The target is the bacterial large ribosomal subunit protein uL22, and the binder is an antibody Fv, numbered sequentially along each chain.

Target sequence: MEAVAVARYVRMSPRKLRLVADEIRGYEVAEALDILKYTNKRAIEPIYKLIRSASANAQVKSEAVDTAKMYIKKILVDEGPILKRFRPRARGRAARIRKRTSHVTVVISD

Starting design: VH: QVQLQESGAEVMKPGASVKISCKATGYPFKYYDIEWMKQRPGGGLEYIGEIEPKNGKTYYNEKFKGKATFTADTSSNTAYMQLSSLTSEDSAVYYCARSKKAFNYWGQGTTLTVSS VL: DIELTQSPATLSVTPGDSVSLSCRASQSVGSIFHWYQQKSHEPPRLLIKYIELSSSGIPSRFSGSGSGTDFTLSINSVETEDFGMYFCGQAQSKPVTFGGGTKLEIK

The predicted pose of the binder on its target:
């Protein structure tokens, strides 16, 4: 049995999210959540929430499954749109700001 | 059920080499690091080092560089530790453990006796 | 290397007593600090992880606390199966290091 969760347009670069994803790929859901909870990195929050969403989706599919013992079969980080912003500067000059976004997919399995 | 099964006790002569195995079952072996520990009789635990099975990357405690060598075979889900140039100081129980940050599963231990 | 100093080396107690075991680190270990139990002729067992979280299947009489360099394992109402060795360990910095242990024995 598998369950999927997707987060689109995450306002964080793919590189930062891939570092976190690589730390937990293949781990049991419970272990991955512990690792993320006790790691001090901003990129953890989107992935933590996404794994919890996948666990909830698994529970909807099967009341009997122990989601904590499922493992992270896939975690994929794709590039999303680049957000281009202008920041006002003195004397009417504007500076361009580029903000990368990401799409993250988590698949958990028994 | 997660299980780490180590190879059996060994009695070796000084100067020999020995290879201890750690066979993993019940989890996706390649994604968890395997750590190796030494415990002398009545003594505490010493960390020898670790291997990442997915890429073969190793770390050795400086105390054990040149003494211990780690390998892993993802096709058989087995990690190995070779100890070389054995002396009586190598007589101990050797454990493998599975973890990335906390050692939550341990092998049953392999007793090594080095005597002349 | 981060040294872990455990005290006392031995605790002699009667079942039903409550005890505390101390572990002091030579420098901060953040939250990557754990307690292990080892009974005679058995491998260590992960007891408390990340300072305060019980490992799976661990009785509620075991609890952990502390921060920085000072850590405590508490056992409320010791039971006969609790006698054995207790080790602290850190994995914040490599090499991983363990304390010298506290032996919990029957008085």
């Amino acid at each position: 049995m598998e369950a999927v969760a997707v987060a689109r347009y995450v306002r964080m670069s793919p590189r930062k999210l891939r570092l976190v994803a690589d730390e937990i790929r293949g781990y049991e859901v419970a272990e991955a959540l512990d690792i993320l909870k006790y790691t001090n990195k901003r990129a953890i929050e989107p992935i933590y929430k996404l794994i919890r969403s996948a666990s909830a989706n698994a529970q909807v599919k099967s009341e009997a499954v122990d989601t904590a013992k499922m493992y992270i079969k896939k975690i994929l980080v794709d590039e999303g749109p680049i957000l281009k912003r202008f920041r006002p500067r003195a004397r009417g000059r504007a500076a361009r700001i580029r903000k990368r976004t990401s799409h993250v997919t988590v698949v958990i399995s028994d | 059920q997660v299980q780490l099964q180590e190879s059996g006790a060994e009695v070796m002569k000084p100067g020999a080499s020995v290879k201890i195995s750690c066979k993993a079952t019940g989890y996706p072996f390649k994604y968890y690091d395997i750590e190796w520990m030494k415990q002398r009789p009545g003594g505490g635990l010493e960390y020898i080092g670790e291997i990442e099975p997915k890429n073969g990357k190793t770390y050795y405690n400086e105390k054990f560089k040149g003494k211990a060598t780690f390998t892993a075979d993802t096709s058989s889900n087995t990690a190995y530790m070779q100890l070389s140039s054995l002396t009586s100081e190598d007589s101990a129980v050797y454990y493998c453990a599975r973890s990335k940050k906390a050692f939550n599963y341990w092998g049953q231990g392999t007793t090594l006796t080095v005597s002349s | 290397d981060i040294e872990l100093t455990q005290s006392p080396a031995t605790l002699s107690v009667t079942p039903g007593d409550s005890v505390s075991l101390s572990c002091r680190a030579s420098q901060s270990v953040g939250s990557i600090f754990h307690w292990y139990q080892q009974k005679s002729h058995e491998p260590p067992r992960l007891l408390i992880k990340y300072i305060e979280l019980s490992s799976s299947g661990i009785p509620s009489r075991f609890s952990g606390s502390g921060s920085g360099t000072d850590f405590t394992l508490s056992i409320n109402s010791v039971e006969t199966e609790d006698f054995g060795m207790y080790f602290c360990g850190q994995a914040q910095s490599k090499p991983v290091t363990f304390g010298g242990g506290t032996k919990l024995e029957i008085k």

All structures and effects described here were computed from models of the interface, and nothing was measured by experiment.

### Heavy-chain N55D + K101Y

The first variant joined two heavy-chain substitutions, N55D in CDR-H2 and K101Y in CDR-H3. Its predicted binding was far stronger than that of the parent, here the starting design, so both substitutions were carried forward. Neither Asn55 nor its replacement, Asp55, held a steady target contact. Lys101 had none either, but Tyr101 hydrogen-bonded to target Glu23 and packed against target Ile35. A likely reason is that tyrosine brought both an aromatic ring and a polar hydroxyl to a spot offering a greasy side chain beside an acid. The share owed to N55D was not isolated.

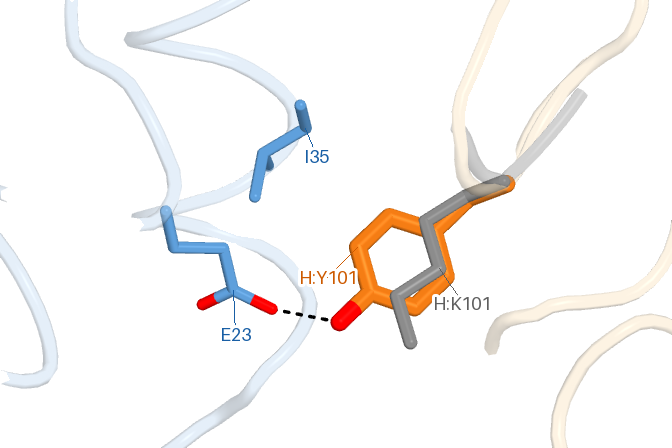
Heavy-chain K101Y, with the old side chain in gray, the new one in orange, and target residues Glu23 and Ile35 in blue. Throughout, dashed lines are the polar contacts of just the one model drawn; a bond that most other predictions lack is treated as absent in the text.

### Heavy-chain Y31F + light-chain Y50Q

This variant changed heavy-chain Tyr31 in CDR-H1 to phenylalanine and light-chain Tyr50 in CDR-L2 to glutamine. By the model it was far less likely to bind, and the parent stayed as it was. In the parent, Tyr31 packed against target Arg25 and Gly26, while Tyr50 lay against target Asp34 and Tyr38. The variant could not be placed reliably on the target, so its new contacts can't be read. Y31F removed only a hydroxyl, whereas Y50Q removed a whole ring; that may have been the costlier loss, but the pair was never separated.

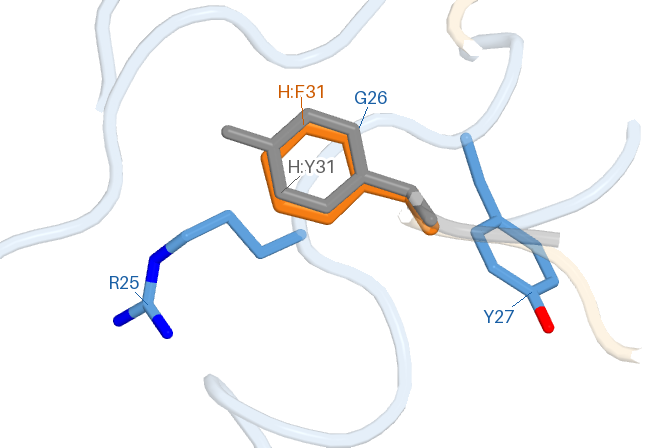
Heavy-chain Y31F, laid onto the earlier design's pose, near target residues Arg25, Gly26 and Tyr27.

### Heavy-chain Y32F + light-chain K49R

Here heavy-chain Tyr32, in CDR-H1, became phenylalanine and light-chain Lys49, in the framework, became arginine. The predicted effect was strongly negative, and the variant was dropped. Tyr32 had packed on target Tyr27 and Glu31 and hydrogen-bonded to both Glu31 and the backbone of Glu28. Phe32 still packed on Tyr27, and now on Gly26, but made neither hydrogen bond. Arg49 kept the salt bridge to target Asp34 that Lys49 had made. The contacts therefore point toward the missing hydroxyl as the likelier problem, though the two substitutions were tested only together.

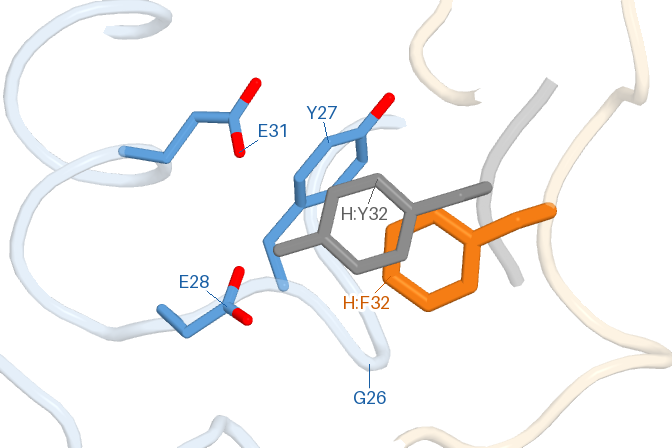
Heavy-chain Y32F beside target residues Gly26, Tyr27, Glu28 and Glu31.

### Heavy-chain Y32D + Y101L

Tyr32 was changed again, this time to aspartate, along with Y101L in CDR-H3. Predicted binding was weaker than the parent's, and neither substitution was kept. Asp32 still touched target Tyr27, but it lost the hydrogen bonds and set a negative charge close to target Glu31, which probably repelled it. Leu101 went on packing against target Ile35 without the hydrogen bond to Glu23. On the light chain, Ile32 gained contact with target Tyr38 as Leu53 lost it. Either heavy-chain substitution could have contributed to the decline.

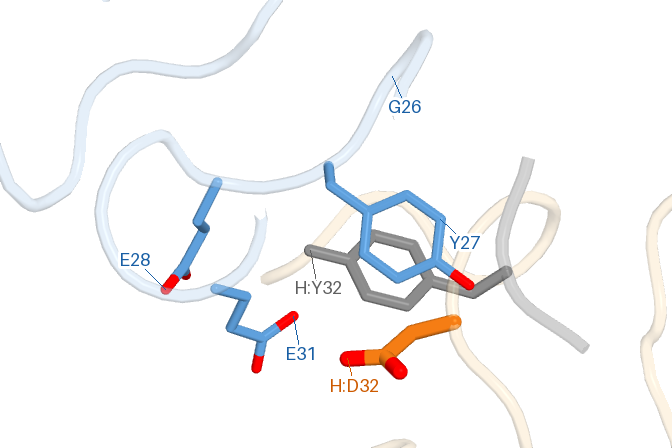
Heavy-chain Y32D beside target residues Gly26, Tyr27, Glu28 and Glu31.

### Heavy-chain K100R + Y101K

Two neighbors in CDR-H3 changed together: Lys100 to arginine and Tyr101 to lysine. The model judged this variant far less likely to bind, leaving the parent in place. Lys100 had made only slight contact with target Glu23 and Tyr27, while Tyr101 held its hydrogen bond to Glu23 and its packing on Ile35. No dependable pose came out for the variant. K100R preserved the positive charge, so the loss of the aromatic ring at 101 seems the more likely cause, but that remains an inference from a paired test.

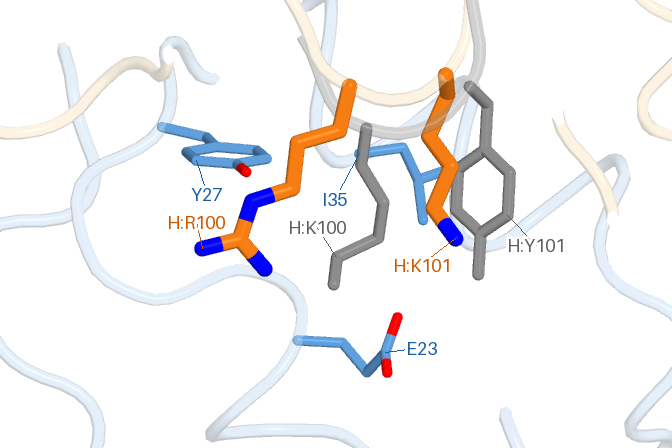
Heavy-chain K100R and Y101K near target residues Glu23, Tyr27 and Ile35.

### Heavy-chain Y31Q + light-chain I32D

This variant placed glutamine at heavy-chain position 31 and aspartate at light-chain position 32, in CDR-L1. The pair was predicted to diminish binding greatly, and it was not carried forward. Tyr31 had been packing on target Arg25 and Gly26; light-chain Ile32 had no steady contact in the parent. With the variant's placement uncertain, the model showed no replacement contacts. Glutamine is polar but has no ring to lay over the arginine and glycine, which may have mattered. The effect of I32D can't be told apart from it.

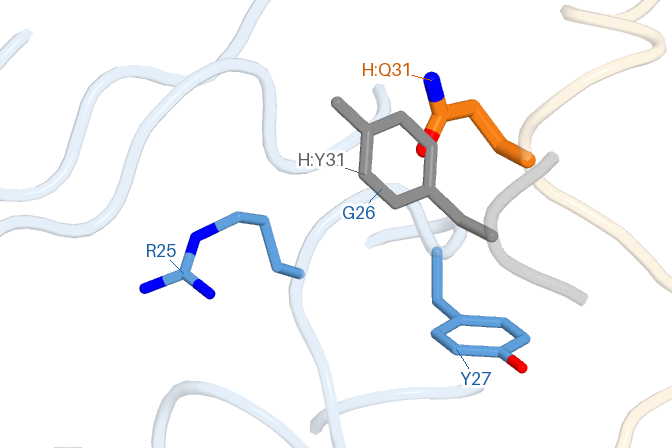
Heavy-chain Y31Q near target residues Arg25, Gly26 and Tyr27.

### Heavy-chain A102V + light-chain S31N

Heavy-chain Ala102, in CDR-H3, became valine, and light-chain Ser31, in CDR-L1, became asparagine. The predicted effect was positive, and this variant became the new parent. Ser31 had packed on target Tyr38. Asn31 kept that packing and added a hydrogen bond from its side chain to the Tyr38 backbone, a plausible benefit of a longer polar group. Ala102 had only grazed target Glu31, and Val102 made no steady contact. Elsewhere, a salt bridge between heavy-chain Arg98 and target Glu28 disappeared. The contacts favor S31N as the source of the gain without proving it.

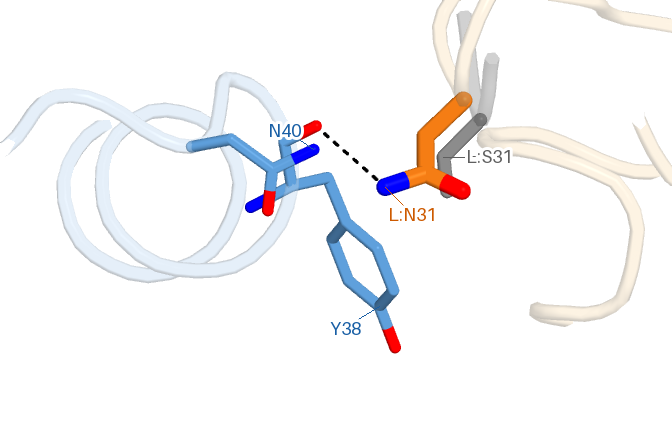
Light-chain S31N beside target residues Tyr38 and Asn40.

### Heavy-chain Y32H + Y101R

Histidine replaced heavy-chain Tyr32, and arginine replaced Tyr101. This variant was less likely to bind than the new parent, by the model, and was set aside. His32 packed on target Gly26 and Tyr27 and hydrogen-bonded to the Gly26 backbone, but the links to Glu28 and Glu31 were gone. Arg101 hydrogen-bonded to target Thr39 while giving up Glu23 and the packing on Ile35 and Thr39. Light-chain Asn31 also lost its hydrogen bond to the Tyr38 backbone. New polar contacts apparently did not make up for what the two tyrosines had supplied.

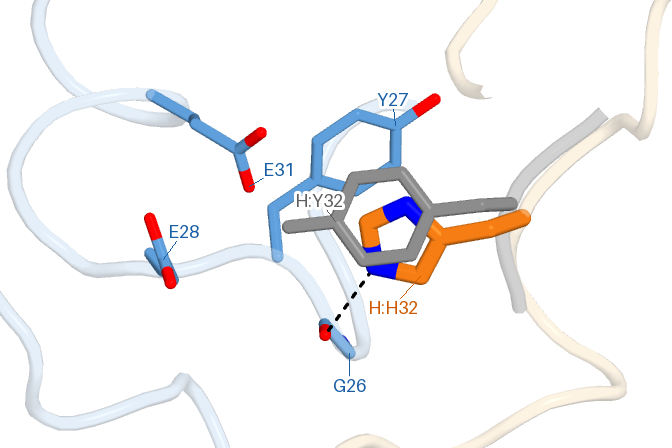
Heavy-chain Y32H beside target residues Gly26, Tyr27, Glu28 and Glu31.

### Heavy-chain P28L + light-chain S54R

The next variant turned heavy-chain Pro28, in CDR-H1, into leucine and light-chain Ser54, in CDR-L2, into arginine. Predicted binding was stronger, and both substitutions joined the parent. Pro28 had packed on target Tyr71; Leu28 kept that contact and reached Gly26 as well. Leucine's longer, flexible hydrophobic side chain probably suited this surface. Neither Ser54 nor Arg54 had a steady target contact, so the structure offers no direct explanation for any contribution from S54R.

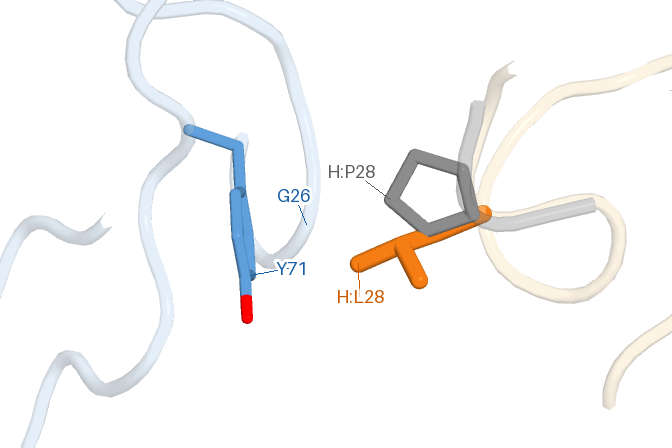
Heavy-chain P28L beside target residues Gly26 and Tyr71.

### Heavy-chain Y31L + light-chain I32H

Leucine was tried at heavy-chain position 31, with histidine at light-chain position 32. The outcome was a large predicted loss of binding, and the parent was retained. Tyr31 had packed on target Arg25 and Gly26, and light-chain Ile32 now packed on target Thr39. The model gave no trustworthy placement for the variant. Leucine is hydrophobic but not aromatic, and histidine is more polar than isoleucine, so either change could have hurt.

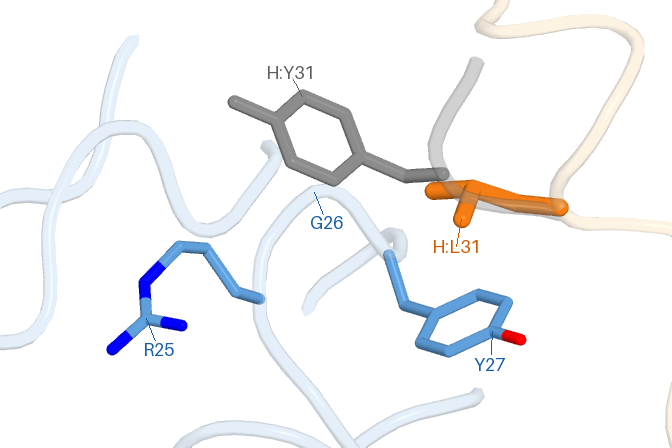
Heavy-chain Y31L near target residues Arg25, Gly26 and Tyr27.

### Heavy-chain E52K + light-chain Q92N

This variant reversed a charge in CDR-H2, with E52K, and shortened a side chain in CDR-L3, with Q92N. Predicted binding was essentially unchanged, so the parent was not replaced. Glu52 had no steady contact, whereas Lys52 hydrogen-bonded to the backbone of target Asp22. Neither Gln92 nor Asn92 touched the target steadily. An added hydrogen bond at the rim evidently need not raise the prediction.

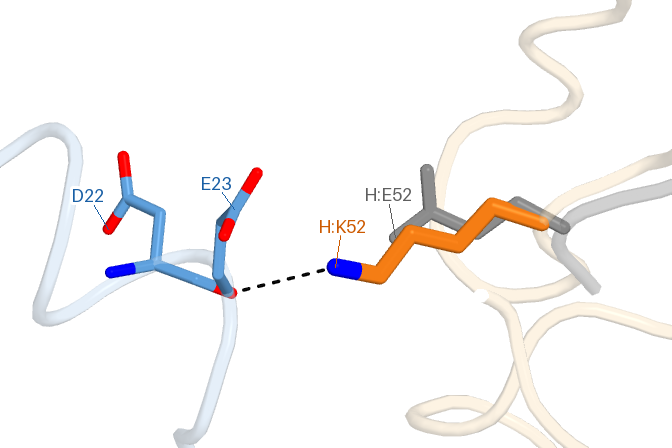
Heavy-chain E52K near target residues Asp22 and Glu23.

### Heavy-chain Y31N + light-chain N31S

Here heavy-chain Tyr31 became asparagine, while light-chain Asn31 went back to serine. The variant was predicted to bind less well than the parent and was not kept. Heavy-chain Asn31 packed on target Gly26 and hydrogen-bonded to its backbone, but lost Arg25. Light-chain Ser31 still packed on target Tyr38 without the hydrogen bond to its backbone. Leu28 also lost its contact with Gly26. The smaller side chains covered less of the target, a reasonable though unseparated explanation.

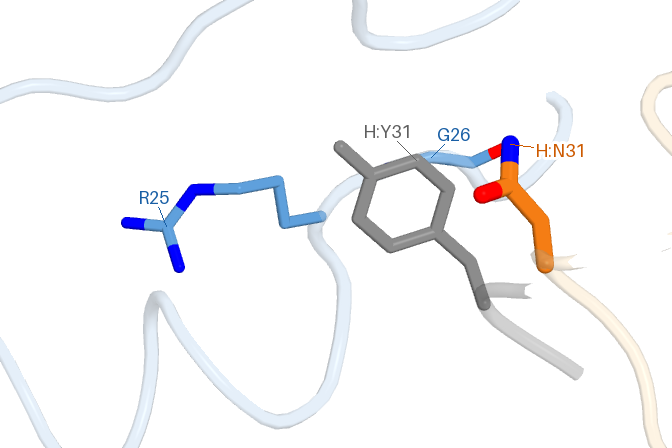
Heavy-chain Y31N beside target residues Arg25 and Gly26.

### Heavy-chain I34M + S99G

Ile34 in CDR-H1 became methionine and Ser99 in CDR-H3 became glycine. The model saw next to no difference from the parent, which stayed in place. Position 34 had no steady target contact before or after. Ser99 had hydrogen-bonded to target Glu31, and Gly99, lacking a side chain, did not. Meanwhile Arg98 formed a salt bridge with target Glu28, and Lys100 packed on Glu23 instead of forming a salt bridge with it. These shifts may have offset one another.

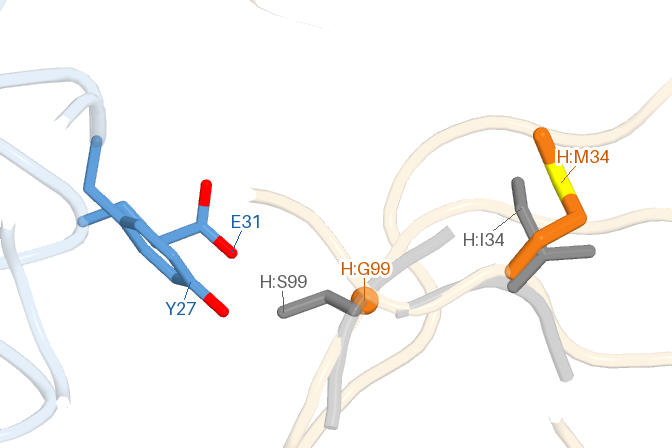
Heavy-chain S99G and I34M near target residues Tyr27 and Glu31.

### Heavy-chain L28T + Y101V

Threonine replaced heavy-chain Leu28, and valine replaced Tyr101. Predicted binding was much weaker, and the variant was rejected. Thr28 only skimmed target Tyr71 and lost Gly26. Tyr101 had hydrogen-bonded to target Glu23 and Lys41 and packed on Ile35 and Thr39; Val101 kept just a faint touch on Thr39. A new Arg98 salt bridge to Glu28 and a Tyr105 hydrogen bond to target Lys69 did not rescue the prediction. Both smaller side chains gave up contact, so the blame can't be divided.

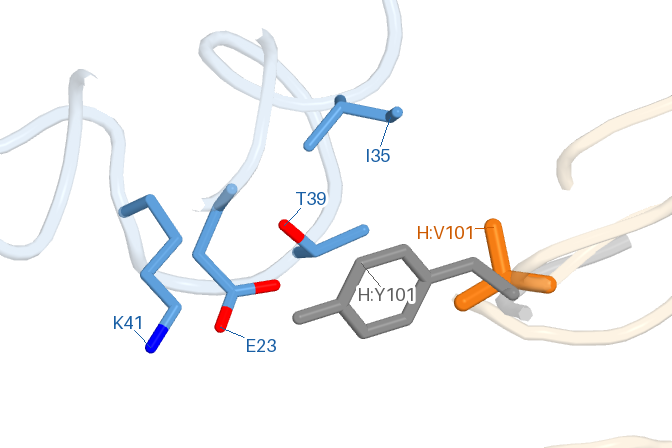
Heavy-chain Y101V near target residues Glu23, Ile35, Thr39 and Lys41.

### Heavy-chain R98A + light-chain Y50L

This variant cut heavy-chain Arg98, in CDR-H3, to alanine and changed light-chain Tyr50 to leucine. The predicted effect was strongly negative, and the parent stood. Arg98 had formed a salt bridge with target Glu31, which uncharged alanine cannot do. Tyr50 had packed on target Asp34 and Tyr38; leucine has neither ring nor hydroxyl. No reliable pose emerged, and the two losses can't be ranked.

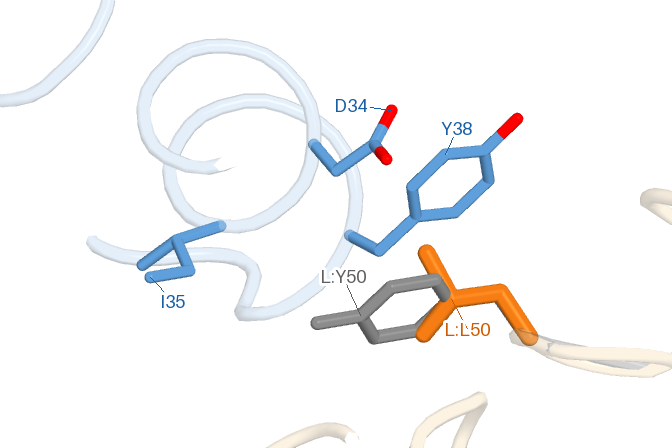
Light-chain Y50L, laid onto the earlier design's pose, near target residues Asp34, Ile35 and Tyr38.

### The final design

The best design overall was the parent from the P28L + S54R trial. It carried heavy-chain P28L, N55D, K101Y and A102V with light-chain S31N and S54R, and its predicted binding was far stronger than the starting design's.

Final design: VH: QVQLQESGAEVMKPGASVKISCKATGYLFKYYDIEWMKQRPGGGLEYIGEIEPKDGKTYYNEKFKGKATFTADTSSNTAYMQLSSLTSEDSAVYYCARSKYVFNYWGQGTTLTVSS VL: DIELTQSPATLSVTPGDSVSLSCRASQSVGNIFHWYQQKSHEPPRLLIKYIELRSSGIPSRFSGSGSGTDFTLSINSVETEDFGMYFCGQAQSKPVTFGGGTKLEIK

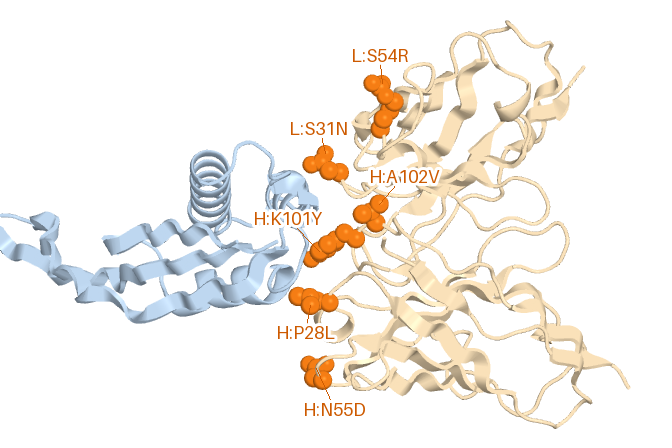
The whole final complex, with the target in pale blue, the binder in pale orange, and side chains that differ from the start as orange spheres.

### What this target wants from a binder

The predictions favor tyrosine at heavy-chain positions 31, 32 and 101. Every replacement tried there fared worse, though always alongside another substitution. Tyr31 covered target Arg25 and Gly26; Tyr32 combined packing on Tyr27 with hydrogen bonds around Glu28 and Glu31; Tyr101 bridged acidic Glu23 and the greasier patch at Ile35 and Thr39. At position 28, leucine was favored over proline and threonine, again in paired tests.

The target's acids, Glu23, Glu31 and Asp34, faced positive side chains in the final model: heavy-chain Lys100 and Arg98, and light-chain Lys49. Keeping positive charge there looks sensible, and adding negative charge nearby, as Y32D did, looks unwise. On the light chain, the predictions favor asparagine at 31, a hydrophobic residue at 32 and tyrosine at 50, where they meet the target helix around Tyr38 and Thr39. Support for 32 and 50 is tentative, since their substitutions always came with another change at a contact position.

Best avoided are small or purely hydrophobic replacements for the contacting tyrosines. New polar contacts at the edge deserve caution too, since E52K gained one with no predicted benefit.